Mutating a nanobody against holo-[acyl-carrier-protein] synthase

The target was bacterial holo-[acyl-carrier-protein] synthase.

Target sequence: MIKSGLSIVETKEIETLKPLEKFFTKSEIEESKRKIQSLAGKLAGKKSFLIAAGINNVDILNKIEIKKRSSGKPYIKINDFSIKKNLEEKCISISISHIEKFAVAFCLIYDKKETGIP

Starting nanobody, numbered sequentially rather than by an antibody scheme: QVQLQESGGGLVQAGGSLRLSCAKSGRLSLLDAMGWFRQAPGKEREFVAAIRKIDGSTNYADSVKGRFTILRDKGMNTAYLQMNSLEPEDTAVYYCAASLDFSLNEENFGFWGQGTQVTVSS

Here is the predicted structure of the unmutated complex.
């Protein structure tokens, strides 16, 4: 089964999110240097994940985190035990793009493939 | 925590008008759609109208098209349902709802108010 979520965040929306610590982890705030374009990307990514996962709870936004691999590709780190447990057998893919005053993110959640013997 | 509170319900004569309001409290600025549903006694809850934050686009149930208008304020802190040409069949408890998903699919509304009664008399 494949689940998906799409989110669009206007960068000025970040200015309404006070305090930032309710919506972002310390690591996210530090990595972004509090810049609204960077934070909008992280918010879009996290919202797309919530939509894909069917989670109707925005109070957990600071318990999930957008991180980057060395390649620059974003991924989500889940710090909430219940959510992590429920998704432990799933793969989560996130992409984030910016255009003008918006960030756009797409999330796919799908079943882990059994490891094949090549 | 996200809270939705309806107001503006009441008793009105057939042919009359009412405006319902739905105010949000908490961190609802993250929500991308708001809508209205209704439930008459002994019936299933049904979709009435929804509006998207990003572009203001709307969707309506066929039974209310041309009579009801969904509106929002600029920041989507309040959604309104203007109900004109009311009929006795519009009598129901009206619920405000909201969604993280801007697709306006009824099944994606995960935040709900307590409801407000609208009664339309002959």
């Amino acid at each position: 089964m494949i689940k998906s979520g799409l989110s669009i965040v206007e960068t000025k929306e970040i200015e309404t999110l006070k305090p930032l610590e309710k919506f972002f982890t310390k690591s996210e705030i530090e990595e972004s240097k509090r810049k609204i374009q960077s934070l909008a990307g992280k918010l879009a990514g996290k919202k797309s994940f919530l939509i894909a996962a069917g989670i109707n709870n925005v109070d957990i936004l600071n318990k999930i985190e957008i991180k980057k691999r060395s390649s620059g590709k974003p991924y989500i780190k889940i710090n909430d035990f219940s959510i992590k447990k429920n998704l432990e057998e799933k793969c989560i893919s996130i992409s984030i793009s910016h255009i003008e005053k918006f960030a756009v993110a797409f999330c796919l959640i799908y079943d882990k493939k059994e490891t094949g013997i090549p | 925590q996200v809270q939705l509170q309806e107001s503006g319900g009441g008793l009105v004569q057939a042919g009359g008008s009412l405006r319902l309001s739905c105010a949000k409290s908490g961190r609802l600025s993250l929500l991308d759609a708001m809508g209205w549903f209704r439930q008459a006694p002994g019936k299933e809850r049904e979709f009435v109208a929804a509006i998207r934050k990003i572009d203001g686009s709307t969707n309506y149930a066929d039974s209310v098209k041309g009579r009801f208008t969904i509106l929002r304020d600029k920041g989507m802190n309040t959604a309104y349902l203007q109900m004109n040409s009311l009929e006795p069949e519009d009598t129901a408890v009206y619920y405000c709802a909201a969604s993280l998903d801007f697709s306006l699919n009824e099944e994606n509304f995960g935040f709900w108010g307590q409801g407000t009664q609208v009664t339309v008399s002959s």

Every structure and binding outcome here came from prediction, not measurement.

Round 1 tried I54→M + F111→L, which was predicted to bind far worse than the starting design. Binder I54 in CDR2 had rested against target F102, and binder F111 in CDR3 against target N56. The mutant could not be placed reliably on the target. Both positions stayed hydrophobic, so shape may have mattered at one or both.

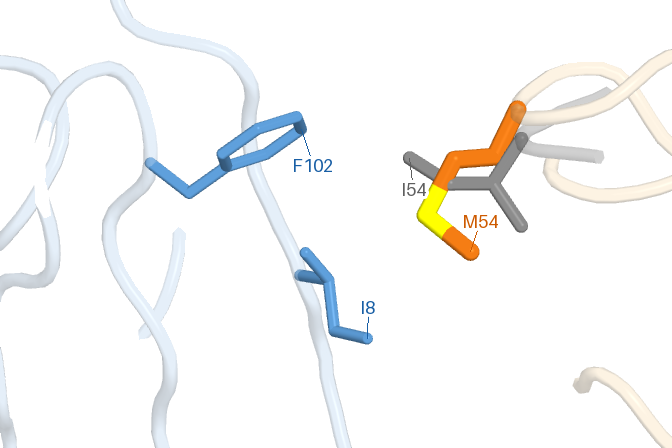
I54→M near target I8 and F102, with the old side chain gray, the new one orange and target residues blue. In every panel, a dashed line is a polar contact in that particular model; the discussion ignores those that don't recur across predictions.

In round 2, L30→R + F102→N was computed to be strongly unfavorable. Binder L30 in CDR1 had sat among target L17, F23, L43 and V58, its backbone hydrogen-bonded to target K47, while binder F102 in CDR3 covered target L6 and I8. No dependable binding mode emerged, plausibly because charged and polar side chains suited these greasy surfaces poorly.

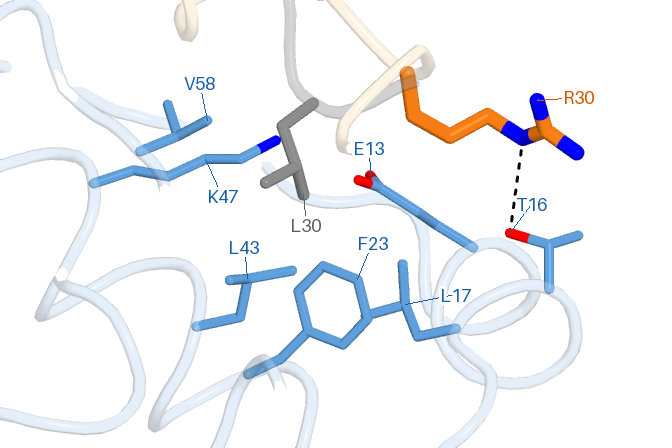
L30→R among target L17, F23, L43, K47 and V58.

Round 3 made L30→Y alone, and predicted binding was far worse. The complex became too uncertain to assign contacts. The hydrophobic patch around target F23 and L43, which had held leucine, may have been unable to accommodate a larger, rigid ring with a polar tip.

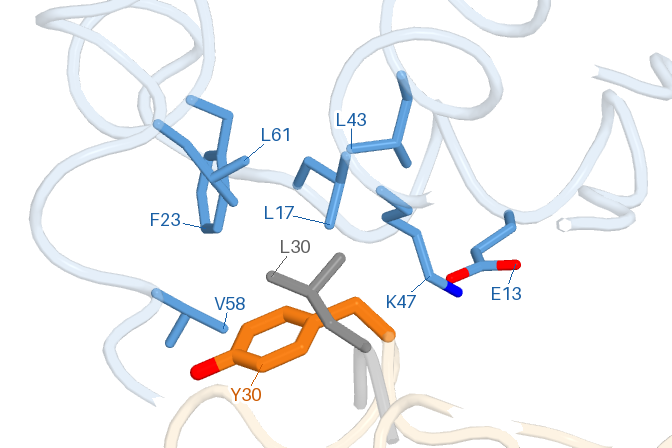
L30→Y with target L17, F23, L43, V58 and L61.

For round 4, D32→E + F102→N + F111→Q was predicted to bind much worse, with no trustworthy placement. Binder D32 in CDR1 had formed a salt bridge with target K47, and glutamate kept the charge on a longer arm. The other mutations put amides where rings had met target L6, I8 and N56. Lost aromatic packing was a plausible but unisolated cause.

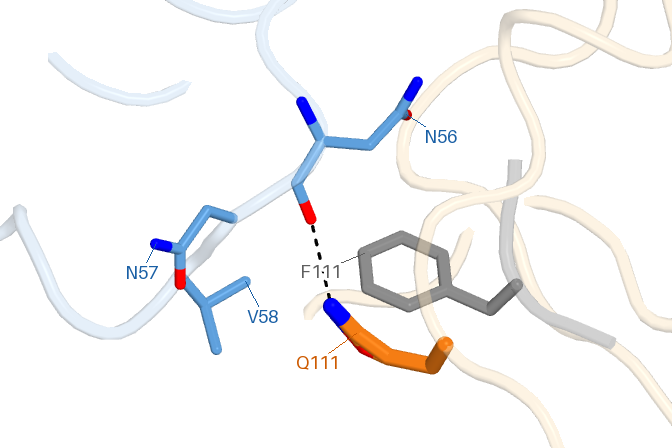
F111→Q beside target N56, N57 and V58.

Round 5 combined L30→V + K53→E + L100→Q and was computed to be highly unfavorable, leaving the binding mode unresolved. Valine shortened the side chain facing target F23. Glutamate reversed the charge of binder K53 in CDR2, which had paired with target E13. Glutamine brought polarity to where binder L100 in CDR3 had met target L50, I51 and V58. Any of these could have contributed.

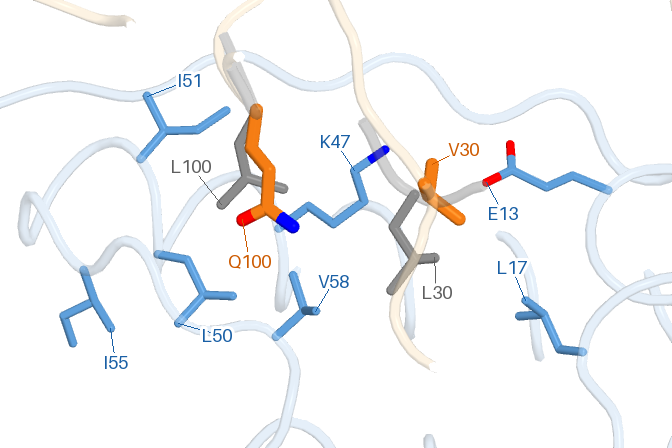
L30→V + L100→Q laid onto the earlier design's pose, with target L17, K47, L50, I51 and V58.

With D101→M + N108→L in round 6, the nanobody was predicted to bind far worse. In CDR3, D101 had lain against target I51, and N108 had only grazed target N56. The more hydrophobic pair gave no reliable complex, and the old contacts did not explain why. The starting design remained the incumbent.

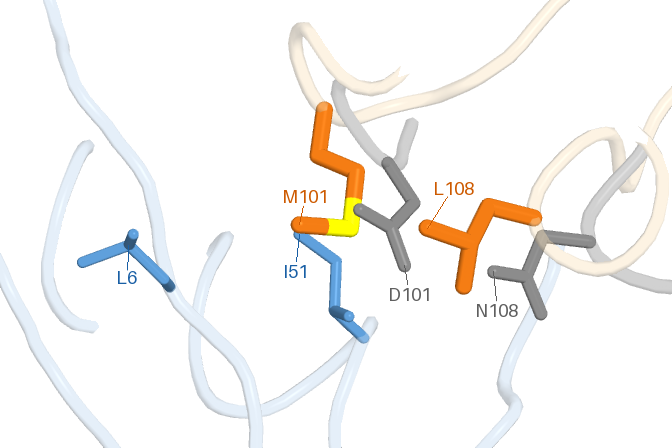
D101→M + N108→L near target L6 and I51.

Round 7 tested N108→R, which was predicted to bind better and became the incumbent. Where asparagine had brushed target N56, the longer arginine made light contact with target S4 and I51. Elsewhere, binder L30 gained packing against target L61. The arginine's own contacts were too slight to explain the gain, which may have involved a small shift in how the nanobody sat.

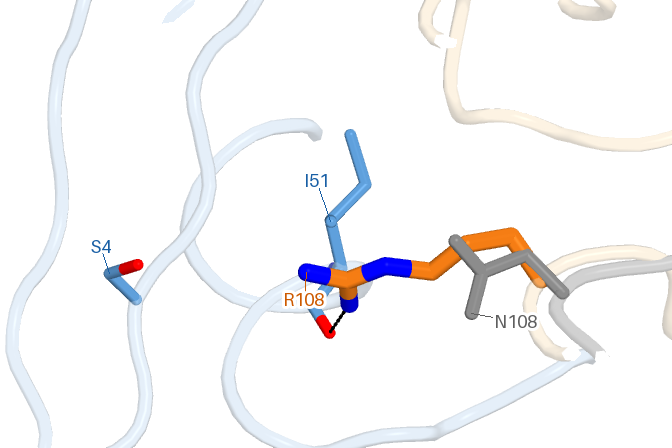
N108→R with target S4 and I51.

In round 8, R27→K + R108→Y + F111→T was computed to be strongly unfavorable relative to the new incumbent. Binder R27 in CDR1 had leaned on target F23, and lysine preserved its charge. The other mutations removed the newly adopted arginine and the ring beside target N56. With no credible placement, their effects could not be separated.

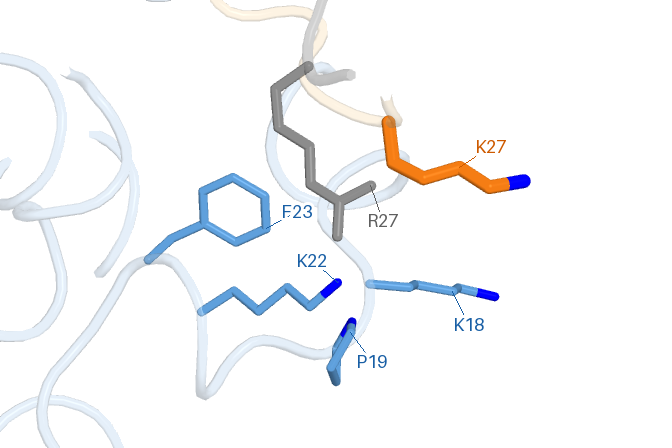
R27→K near target K18, P19, K22 and F23.

Round 9 paired R27→K + L30→I, and predicted binding was better, so both were carried forward. Binder K27 kept the contact with target F23, added K22, V58 and D59, and hydrogen-bonded to the D59 backbone. Binder I30 retained target F23, V58 and L61 and its backbone hydrogen bond to K47, while trading L43 for packing against L17 and K47. Binder L100 shifted from target V58 to K47, binder F111 gained target V58, and binder Q1 lost a hydrogen bond to target D59. CDR1 appeared to fit more broadly, though neither mutation could be credited alone.

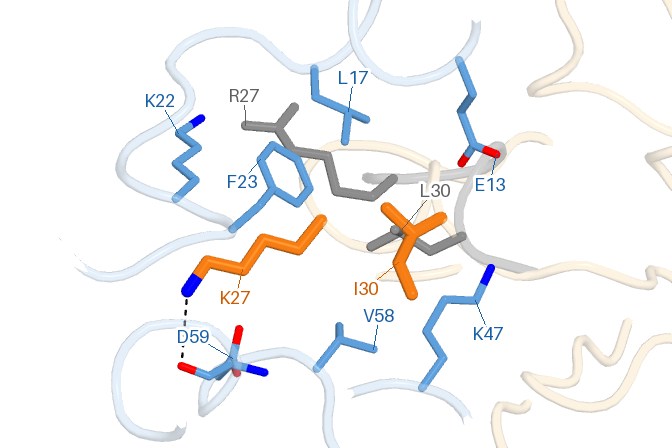
R27→K + L30→I among target L17, K22, F23, K47, V58 and D59.

Round 10, I30→L + L31→P + F102→L, was predicted to bind far worse. Binder L30 resumed its earlier contacts, P31 lost a faint touch on target V58, and L102 kept target L6 and I8 but not S7. Binder K27 left target K22 and exchanged its hydrogen bond to the D59 backbone for a salt bridge. These modest changes did not clearly account for so large a drop, although proline may have strained CDR1.

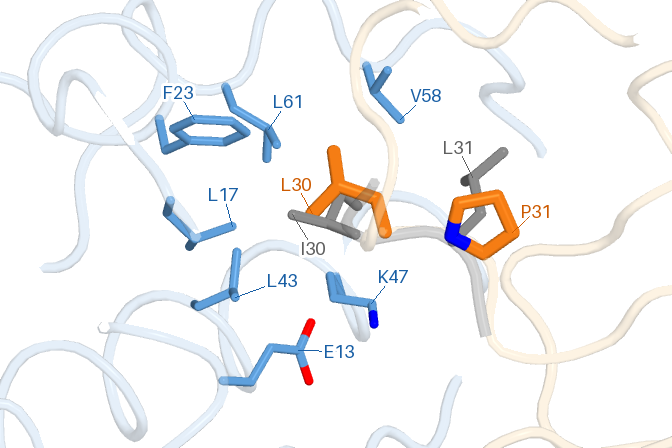
I30→L + L31→P with target L17, F23, L43, K47, V58 and L61.

The single mutation F111→Y in round 11 was computed to be unfavorable. Phenylalanine had lain across target N56, N57 and V58. Tyrosine hydrogen-bonded to the N56 and V58 backbones but kept packing only with N56. Gains elsewhere, including a salt bridge from binder K27 to target D59, did not rescue it. The new bonds perhaps failed to repay the lost packing and the cost of stripping water from the hydroxyl.

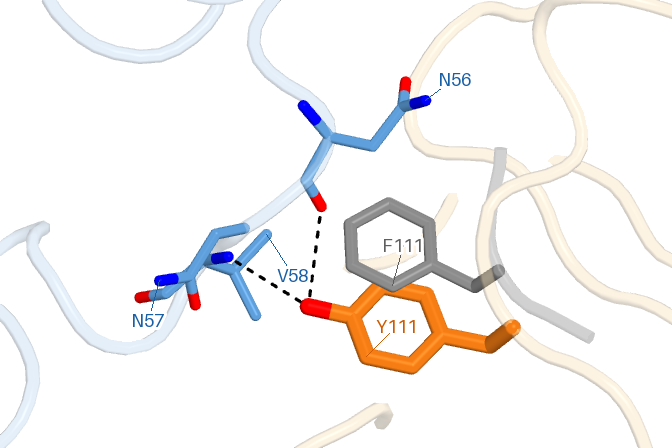
F111→Y beside target N56, N57 and V58.

Round 12 introduced K27→R + L28→F + D32→S, which was predicted to bind better and replaced the incumbent. Binder R27 kept lysine's packing partners but now formed a salt bridge with target D59 and hydrogen-bonded to the backbone of K22 instead of D59. Binder L28 had skimmed target V58, whereas F28 made no lasting contact. Binder D32 had paired with target K47 while lying near the like-charged E13. Serine hydrogen-bonded to K47, presumably without that repulsion.

Binder Q1 also gained hydrogen bonds to target N56, V58 and D59, while binder I30 lost packing with target L17 and K47, and binder L100 with K47. The benefit could be assigned only to the mutations together.

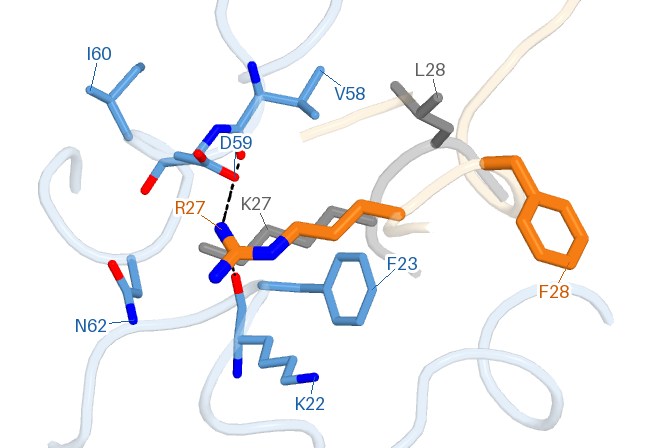
K27→R + L28→F near target K22, F23, V58 and D59.

In round 13, F111→D was computed to be highly unfavorable. The ring had covered target N56 and V58, but aspartate hardly reached N56. Hydrogen bonds from binder Q1 to target N56 and V58 disappeared, as did that from binder R27 to target K22, although binder R108 gained one to the target I51 backbone. The ring thus seemed to support contacts beyond its own.

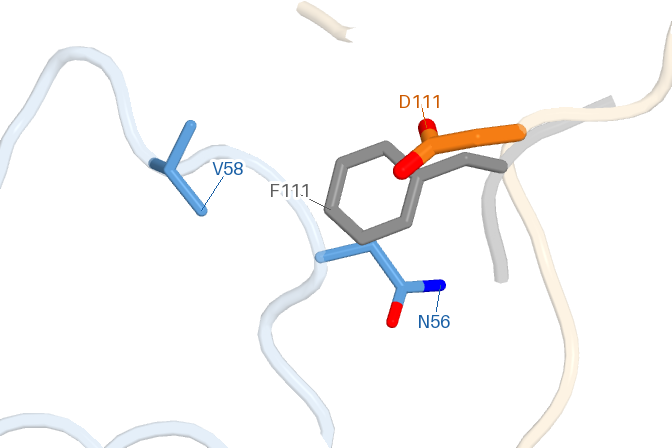
F111→D with target N56 and V58.

Round 14 tried I54→V + F111→L, and the prediction was for much worse binding. Binder I54 had contacted target I8 and F102, and binder F111 target N56 and V58. Neither replacement stayed in touch with the target, and the same Q1 and R27 hydrogen bonds were lost as in round 13. The smaller side chains probably lacked the necessary reach.

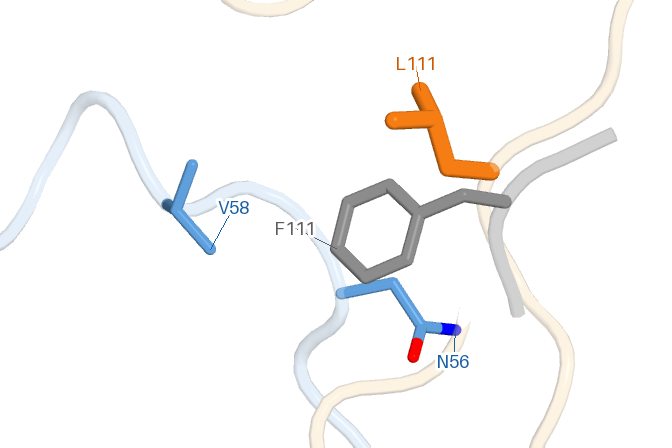
F111→L beside target N56 and V58.

For R27→L + F102→L in round 15, predicted binding was about unchanged, and the incumbent stayed. Binder L27 still lay against target K22, F23 and V58, without arginine's hydrogen bond or salt bridge. Binder L102 kept target I8 but lost L6. Unless opposing effects cancelled, nonpolar contact supplied much of what both positions needed. This also made F102→L a less likely cause of the drop in round 10.

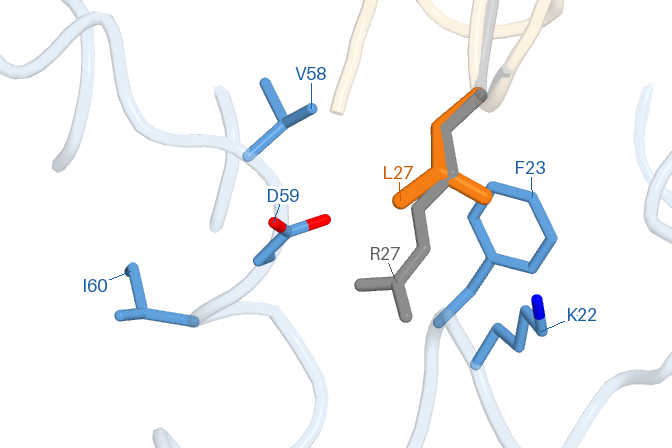
R27→L near target K22, F23, V58 and D59.

Round 16 made L100→Y + F102→Y, computed to be strongly unfavorable. Binder Y100 kept target L50, I51 and V58 and added K47, while binder Y102 kept target I8 but lost L6. Binder I54 also lost target I8, and binder Q1 its hydrogen bond to target V58. The extra bulk and hydroxyls may have displaced neighboring contacts.

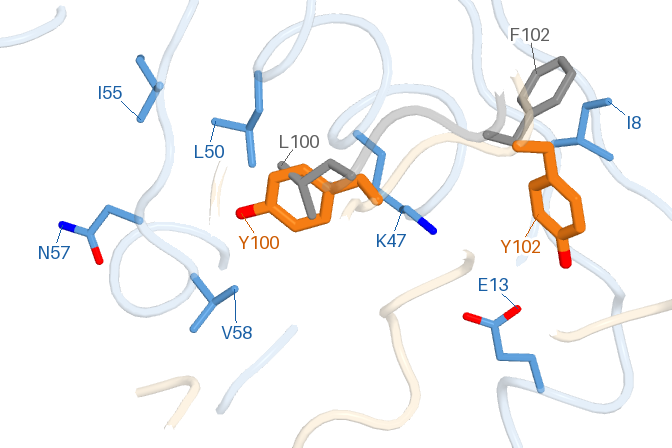
L100→Y + F102→Y with target I8, K47, L50 and V58.

The best design overall came from round 12 and was predicted, with a confidently modelled interface, to bind far better than the start. It carried L28→F + L30→I + D32→S + N108→R, position 27 having returned to arginine.

Final sequence: QVQLQESGGGLVQAGGSLRLSCAKSGRFSILSAMGWFRQAPGKEREFVAAIRKIDGSTNYADSVKGRFTILRDKGMNTAYLQMNSLEPEDTAVYYCAASLDFSLNEERFGFWGQGTQVTVSS

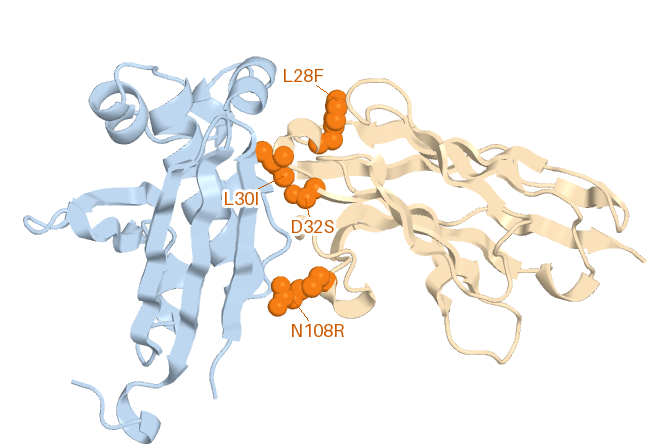
The final complex, with the target pale blue, the binder pale orange and side chains that differ from the start as orange spheres.

The predictions favored closely fitted hydrophobic side chains: binder I30 against target F23, L43 and V58, binder I54 against target I8 and F102, and binder L100 against target L50, I51 and V58. Binder F102 covered target L6 and I8, with leucine tolerated in one combination. The clearest preference was for phenylalanine at binder position 111, over target N56 and V58, where even tyrosine was computed to be unfavorable.

Around this core, they favored arginine at binder position 108, near target S4 and I51, and, as part of a combination, a small neutral hydrogen-bonding residue at 32, facing target K47. Binder position 27 accepted arginine, lysine or leucine in suitable combinations, while framework Q1 hydrogen-bonded along target N56 to D59. They argued against tyrosine at binder position 30 and against replacing F111. Less certainly, because the mutations came in groups, they disfavored proline at 31, charge reversal at 53, reshaping I54, and polar groups at 100 or 102.